The target is a bacterial protein, or possibly one domain of it, with a conserved plastid lipid-associated protein/fibrillin domain. Its site was a face of strands and adjoining loops, mixing charged and nonpolar side chains.

Target sequence: MAGLRLPMIPTDSLPSGEDLLALERQCRRSGSGITMASLIGTWRLRATWSRDGTPAPAASAALLRGLGACLILSGEETDGALRIANQVNLGSLRLRFDGEAELTGRRPLLMFSFRSVRLSLGTLTLFERGLPQPDARRMPFFALIGLDREQGRLSARGRGGGLALWMR

Starting nanobody sequence: QVQLQESGGGLVQAGGSLRLSCAASGIALSEVYAAWYRQTPGKQRERIAIIRRLGSTDYVDSVKGRFTISRDDAKNTMYLQMNSLIPEDTAVYYCNLIDRERSGTRQFWGRGTQVTVSS

A model of the two together, with the target as the first chain:
């Protein structure tokens, strides 16, 4: 079984916060079934919710879409490592974080640590700097909730408690 | 200079336990991937357990549930707890570090420690 799926939702509509909370409860019991291979790709941030499933304001969603916020995952099966990037754009300006990620546990958790940040204008790098690894108590993660390969949807809860949905 | 020293091997009866240690100097274990390999005569080295930089682990099927890899960053030492040992676990066990830097990947190997499981 490919694991738990998001509830059946029309193609043009988003899951509700309640849909995500229900799917998360299933994942806590049985795991999500999400694998490293299924995560590979570019995931555009579509929506966020507060800890209790209350949606973020519509203006916030429009801003995130306008900035092209995305999560990029790539990896090699040989050593089980994922590479991770977060990226936003404002016109030709691009802010990009690159790092490493690892899956752990049955949920699973996607633990990650950004190792560098780059600001570029088109192809021109304006600034690039290395970043220190967070200590174990503050290691960021996404607790993965669901992945629907057919509709290209990925959902998770971040370390801070907020919920997010990305689309491919 | 990176140096690795395995210890904790020896002779044990089937069903018994051993704890292997790999003490590292010249490199911080918190910054690398660390693994245990084993080799029986006439066979290729086999990676049996890995602990990655952020703490995730994986095992080959033959040792899942019986062996546990761990790391103590304060002591800069990696461990392999080996329980429910069977004669097929008899091998030389090696620690291995994988340092993934921007400029490339470096590997470091210990000298190995013999584990012998009698029936």
């Amino acid at each position: 079984m490919a694991g738990l799926r998001l509830p059946m939702i029309p193609t043009d509509s988003l899951p509700s916060g309640e849909d995500l909370l229900a799917l998360e409860r299933q994942c806590r019991r049985s795991g999500s079934g999400i694998t490293m291979a299924s995560l590979i790709g570019t995931w555009r941030l579509r929506a966020t919710w507060s800890r209790d499933g209350t949606p973020a304001p519509a203006a916030s969603a429009a801003l995130l879409r306008g900035l092209g916020a995305c999560l990029i995952l790539s990896g090699e099966e040989t050593d089980g490592a994922l590479r991770i990037a977060n990226q936003v754009n404002l016109g030709s300006l691009r802010l990009r974080f690159d790092g490493e990620a690892e899956l752990t546990g049955r949920r699973p958790l996607l633990m990650f640590s950004f190792r560098s940040v780059r600001l570029s204008l088109g192809t021109l790098t304006l600034f690039e700097r290395g970043l220190p690894q967070p200590d174990a108590r503050r290691m960021p993660f996404f607790a993965l909730i669901g992945l629907d390969r057919e509709q290209g949807r990925l959902s998770a809860r971040g370390r801070g408690g907020g919920l997010a949905l990305w689309m491919r | 200079q990176v140096q690795l020293q395995e210890s904790g091997g020896g002779l044990v009866q089937a069903g018994g336990s051993l704890r292997l240690s790999c003490a590292a100097s010249g490199i911080a274990l918190s910054e690398v991937y660390a693994a245990w390999y084993r080799q029986t005569p006439g066979k290729q080295r086999e990676r049996i357990a890995i602990i990655r930089r952020l703490g995730s682990t994986d095992y080959v099927d033959s040792v899942k549930g019986r062996f546990t890899i761990s790391r103590d960053d304060a002591k800069n030492t990696m461990y392999l707890q080996m329980n429910s040992l069977i004669p097929e676990d008899t091998a030389v066990y090696y620690c291995n570090l994988i340092d993934r830097e921007r400029s490339g990947t470096r590997q470091f190997w210990g000298r190995g420690t013999q584990v012998t499981v009698s029936s």

Numbering is sequential along each chain, and all mutations were in the nanobody. At the start, its CDR2 lay against target Glu100 and Glu102, while all three CDRs reached target Asp79. Every structure and binding outcome here was computed, and none was measured.

The first step, Ser30Gly in CDR1, left predicted recognition of the target intact. Serine and glycine alike only grazed target Gln133, so the side chain probably contributed little. The starting design remained the running best.

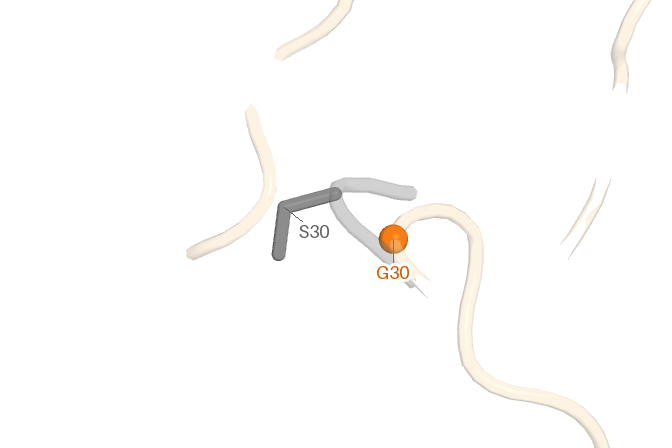
Ser30Gly, with no target residue near enough to draw; close-ups show old side chains in gray, new ones in orange and target residues in blue. Here and below, any dashes link polar atoms that lie close in one sampled model; the text goes by what most predictions agree on, which may be fewer bonds.

Arg52Leu in CDR2 brought a large drop in predicted binding and was discarded. The arginine had hydrogen-bonded to the backbone of target Asp79 and rested against Gly80 and Glu102. Leucine cannot donate that side-chain bond, which may be why no reliable pose emerged.

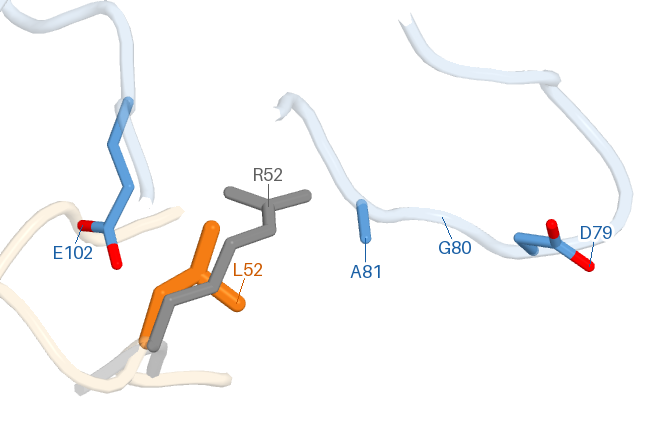
Arg52Leu beside target Asp79, Gly80, Ala81 and Glu102.

With Arg52Tyr and Ser56Asp in CDR2, one would expect far weaker binding than the running best. The variant could not be placed confidently and was dropped. Besides removing the arginine, it put a negative charge where serine had hydrogen-bonded to target Glu102, so either mutation could have been responsible.

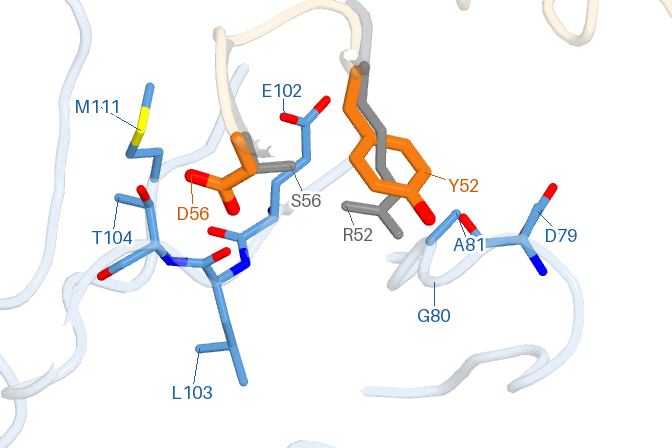
Arg52Tyr and Ser56Asp laid onto the earlier pose, near target Asp79 and Glu102.

Tyr33Val in CDR1 with Arg100His in CDR3 improved predicted recognition. Valine barely reached target Asp79 and Ala81, where tyrosine had packed. Histidine traded arginine's salt bridge to Asp79 for a hydrogen bond and also met target Glu76. Nanobody Ile50 and Ile98 now touched Asp79 too, suggesting that the smaller pair let this loop settle closer. This became the running best.

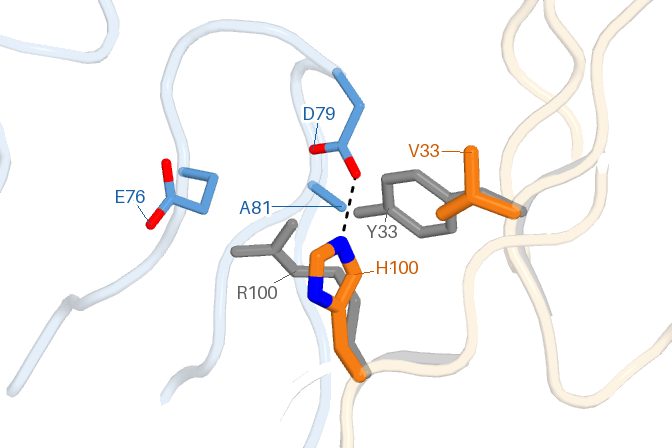
Tyr33Val and Arg100His near target Glu76, Asp79 and Ala81, with the old binder laid onto the new pose.

Val33Pro in CDR1, with His100Arg and Arg106Pro in CDR3, lowered predicted binding and was not kept. Neither proline made steady contact. Arg100 regained its salt bridge to target Asp79 and bonded to Thr78, but lacked histidine's packing on Glu76. Nanobody Glu31 also lost its salt bridge to target Arg115.

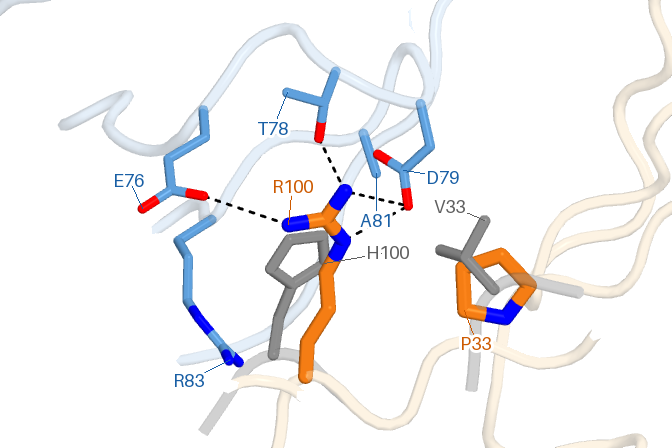
Val33Pro and His100Arg near target Glu76, Thr78 and Asp79.

The next step combined Glu31Tyr in CDR1 with Ile50Leu and Leu54Ser in CDR2, and the expected binding was much weaker. No dependable pose was found, and the mutations were dropped. Leu54 had nestled among target Met111, Phe112 and Met139, a greasy patch that serine would fill poorly. Tyrosine also removed the charge that paired with target Arg115, so the cause was uncertain.

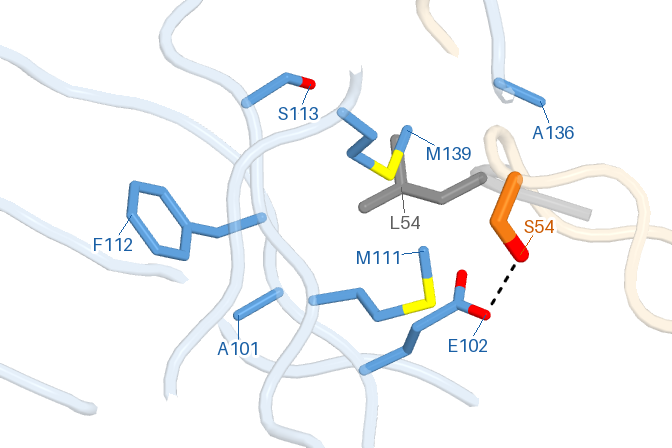
Leu54Ser against target Met111, Phe112 and Met139.

Arg53Ile and Leu54Tyr in CDR2, with Arg102Phe in CDR3, made predicted recognition far poorer, leaving no credible pose and the running best unchanged. Isoleucine could not keep Arg53's salt bridge to target Glu100, and tyrosine may have crowded the leucine's niche. Nanobody Arg102 had merely sat near a like charge, target Arg118. The effects could not be separated.

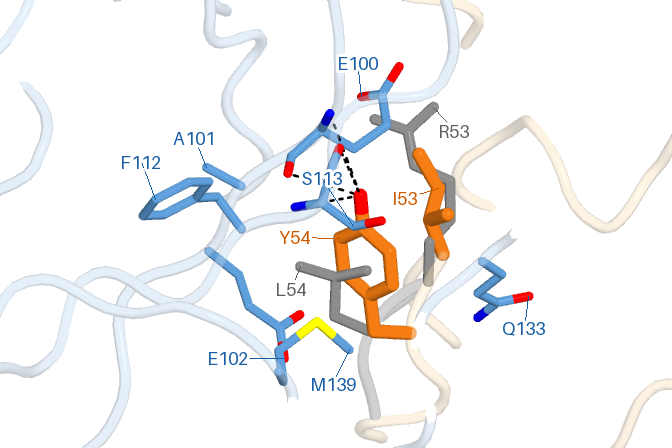
Arg53Ile and Leu54Tyr near target Glu100, Glu102, Phe112 and Met139.

Arg52Pro in CDR2 sharply reduced predicted binding and was set aside, with no trustworthy pose. Like leucine, proline could not reproduce the hydrogen bond to the backbone of target Asp79, and it may also have distorted the loop.

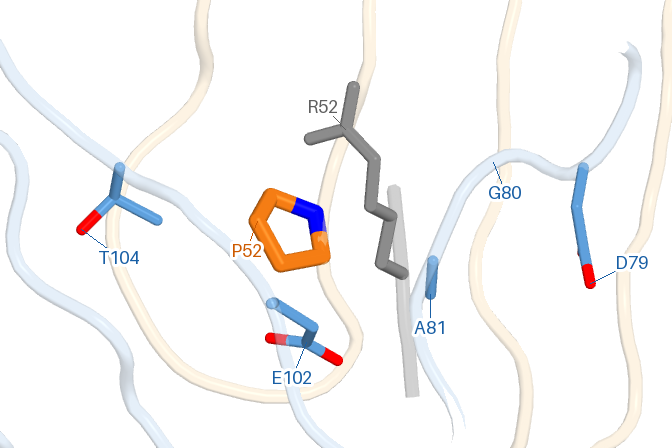
Arg52Pro beside target Asp79, Gly80 and Glu102.

With Ile50Phe and Arg53Pro in CDR2 and Ile98His in CDR3, one would expect tighter binding than the running best. Proline gave up the salt bridge to target Glu100 but packed against it and Ala81, and removed a positive charge near target Arg83. His98 hydrogen-bonded to target Asp79, which Phe50 only brushed, and nanobody Arg47 gained a salt bridge there. Less repulsion and added polar contacts plausibly helped, and all three mutations were carried forward.

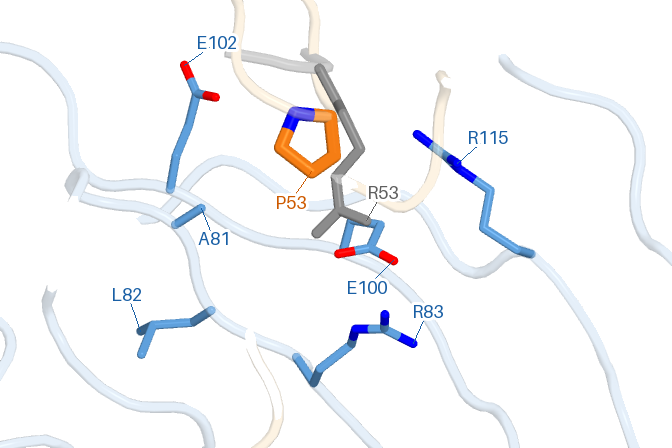
Arg53Pro near target Ala81, Arg83, Glu100 and Arg115.

Arg52Gln in CDR2, with Asp99Ile and Arg102Lys in CDR3, left predicted recognition much poorer and was rejected. The pose was unresolved. Glutamine can donate hydrogen bonds but is shorter than arginine and uncharged, so it may have missed the target's Asp79 backbone. Isoleucine also removed Asp99's salt bridge to target Arg83.

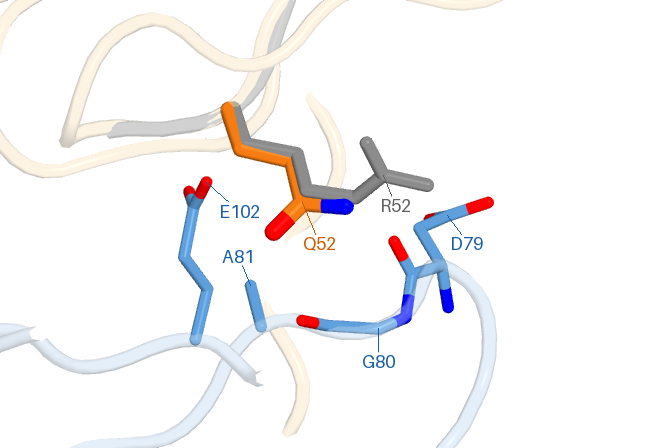
Arg52Gln laid onto the earlier pose, near target Asp79, Gly80 and Glu102.

Arg102Trp in CDR3 increased predicted binding. Arginine had packed only on target Ser74, whereas tryptophan spread over Ile72, Ser74, Arg83, Ile84 and Ala85 and hydrogen-bonded to target Asp98. A broad ring with a donor nitrogen seemed well suited to this strand surface, even though nanobody Asp99 lost its salt bridge to Arg83. This became the running best.

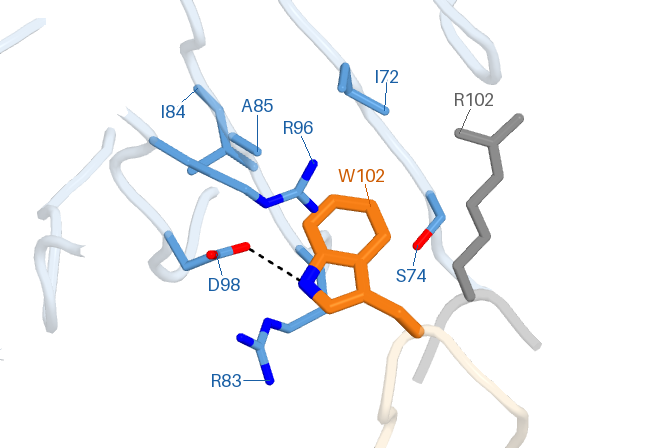
Arg102Trp over target Ile72, Ser74, Arg83, Ala85 and Asp98, with the old binder laid onto the new pose.

Phe50Ile in CDR2, with His100Asp and Trp102Arg in CDR3, would be expected to bind far more weakly and was not retained. Isoleucine still touched target Asp79, but Asp100 lost that contact and brought its charge near target Glu76. Arg102 formed a salt bridge to target Asp98, yet approached Arg96 and lacked the ring's packing. Both CDR3 mutations were plausible culprits.

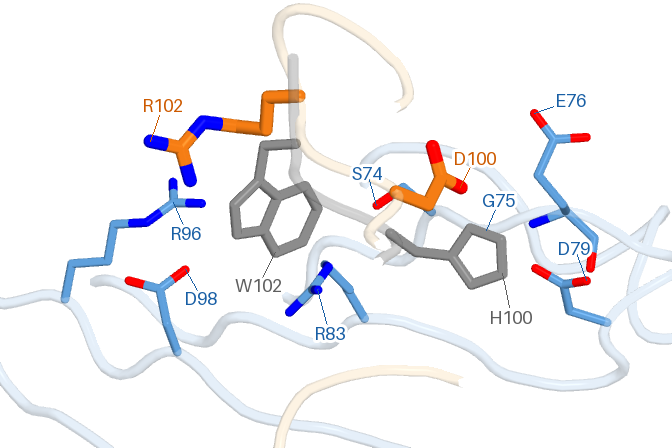
His100Asp and Trp102Arg near target Glu76, Asp79, Arg96 and Asp98.

Pro53Arg in CDR2, with His100Arg and Trp102Arg in CDR3, greatly impaired predicted recognition and was discarded. The pose shifted. Arg53 and Arg100 made salt bridges to target Glu100 and Glu76 respectively, but Arg102 found no steady partner. The added ion pairs apparently could not make up for the lost packing.

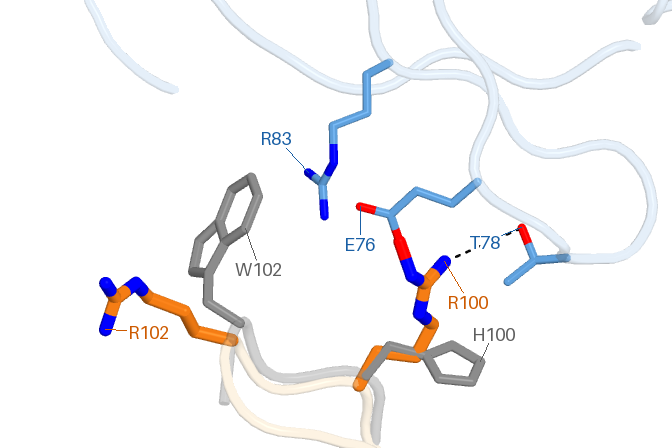
His100Arg and Trp102Arg near target Glu76, Thr78 and Arg83, with the old binder laid onto the new pose.

Ser30Leu and Val33Leu in CDR1, with Leu54Phe in CDR2, cut predicted binding steeply and were dropped. Each enlarged a side chain already near the target, at Arg115, Asp79 and the Met111 patch respectively. Crowding could explain the lack of a convincing pose, though not which position caused it.

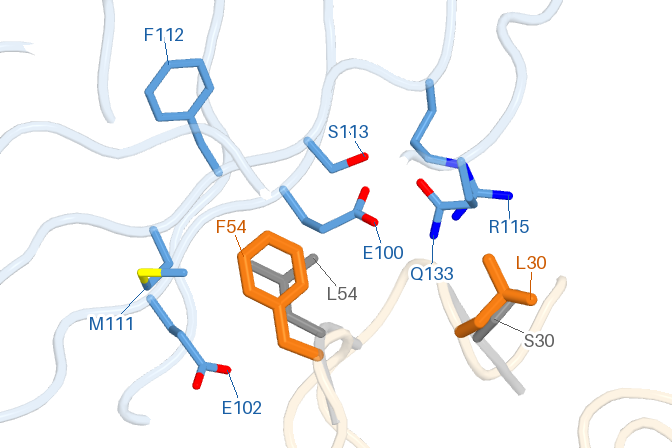
Ser30Leu and Leu54Phe near target Met111, Phe112 and Arg115.

With Pro53Trp in CDR2 and His98Asn in CDR3, one would expect much weaker binding, and the running best stood. Tryptophan extended beyond target Glu100 to Ala81, Leu82 and Arg83, while nanobody Leu54 lost contact with Glu100. Asparagine, like histidine in the running best, only skimmed target Asp79. The contacts did not readily explain so large a loss.

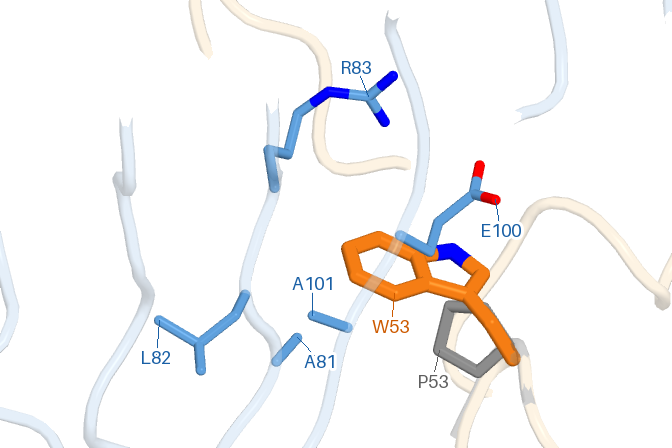
Pro53Trp against target Ala81, Leu82, Arg83 and Glu100.

Glu31Asp and Val33Ala in CDR1 gave poorer predicted recognition and were not adopted. Glutamate had packed on target Arg115; the shorter aspartate formed a salt bridge with it but sat near target Glu100, a possible source of repulsion. Alanine still met target Asp79, with less surface to offer.

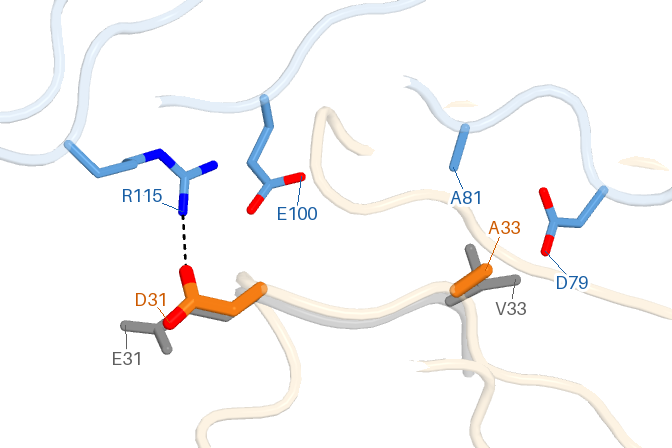
Glu31Asp and Val33Ala near target Asp79, Ala81, Glu100 and Arg115.

Phe50Asn in CDR2 decreased predicted binding and was not kept. Phenylalanine had packed against target Asp79, which asparagine hardly reached. Covering this loop seemed to matter more here than offering it a small polar group.

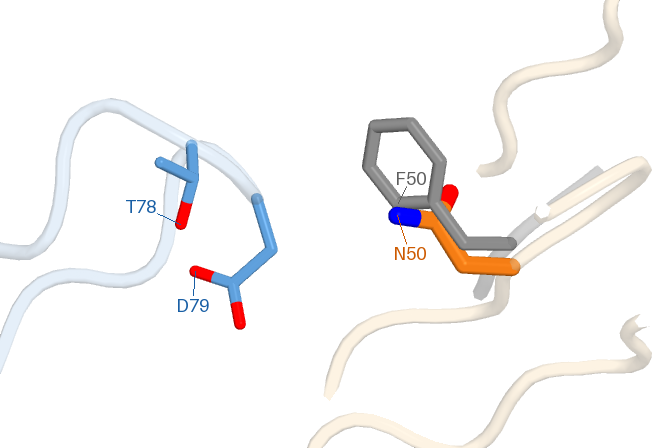
Phe50Asn beside target Thr78 and Asp79.

The best design overall carried Tyr33Val, Ile50Phe, Arg53Pro, Ile98His, Arg100His and Arg102Trp. It was predicted to bind far better than the start, although its modelled interface was only moderately confident.

Final nanobody sequence: QVQLQESGGGLVQAGGSLRLSCAASGIALSEVVAAWYRQTPGKQRERIAFIRPLGSTDYVDSVKGRFTISRDDAKNTMYLQMNSLIPEDTAVYYCNLHDHEWSGTRQFWGRGTQVTVSS

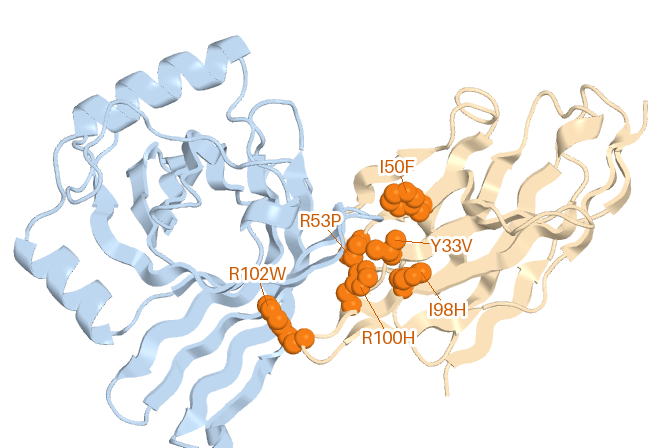
The final complex, with the target in pale blue, the binder in pale orange and side chains that differ from the start as orange spheres.

Around the target's Asp79 loop, the predictions favored nanobody Arg52 bonding to the backbone and a bulky nonpolar Phe50, supported by framework Arg47 bonding to target Thr78. On the strands, they favored Trp102 over the surface around target Ile72 and Ala85, with nanobody Glu101 pairing with target Arg83. Single mutations backed the choices at nanobody positions 50, 52 and 102. Leu54 in the target's methionine patch, compact Val33 and Pro53, and His100 between target Glu76 and Asp79 were also favored, but were tested only in combinations.

The predictions argued against replacing Arg52 or shrinking Phe50 to asparagine and, less certainly, against resizing Leu54 or placing acidic side chains beside the target's carboxylates. Despite the site's many charges, they did not favor trading close packing for extra salt bridges.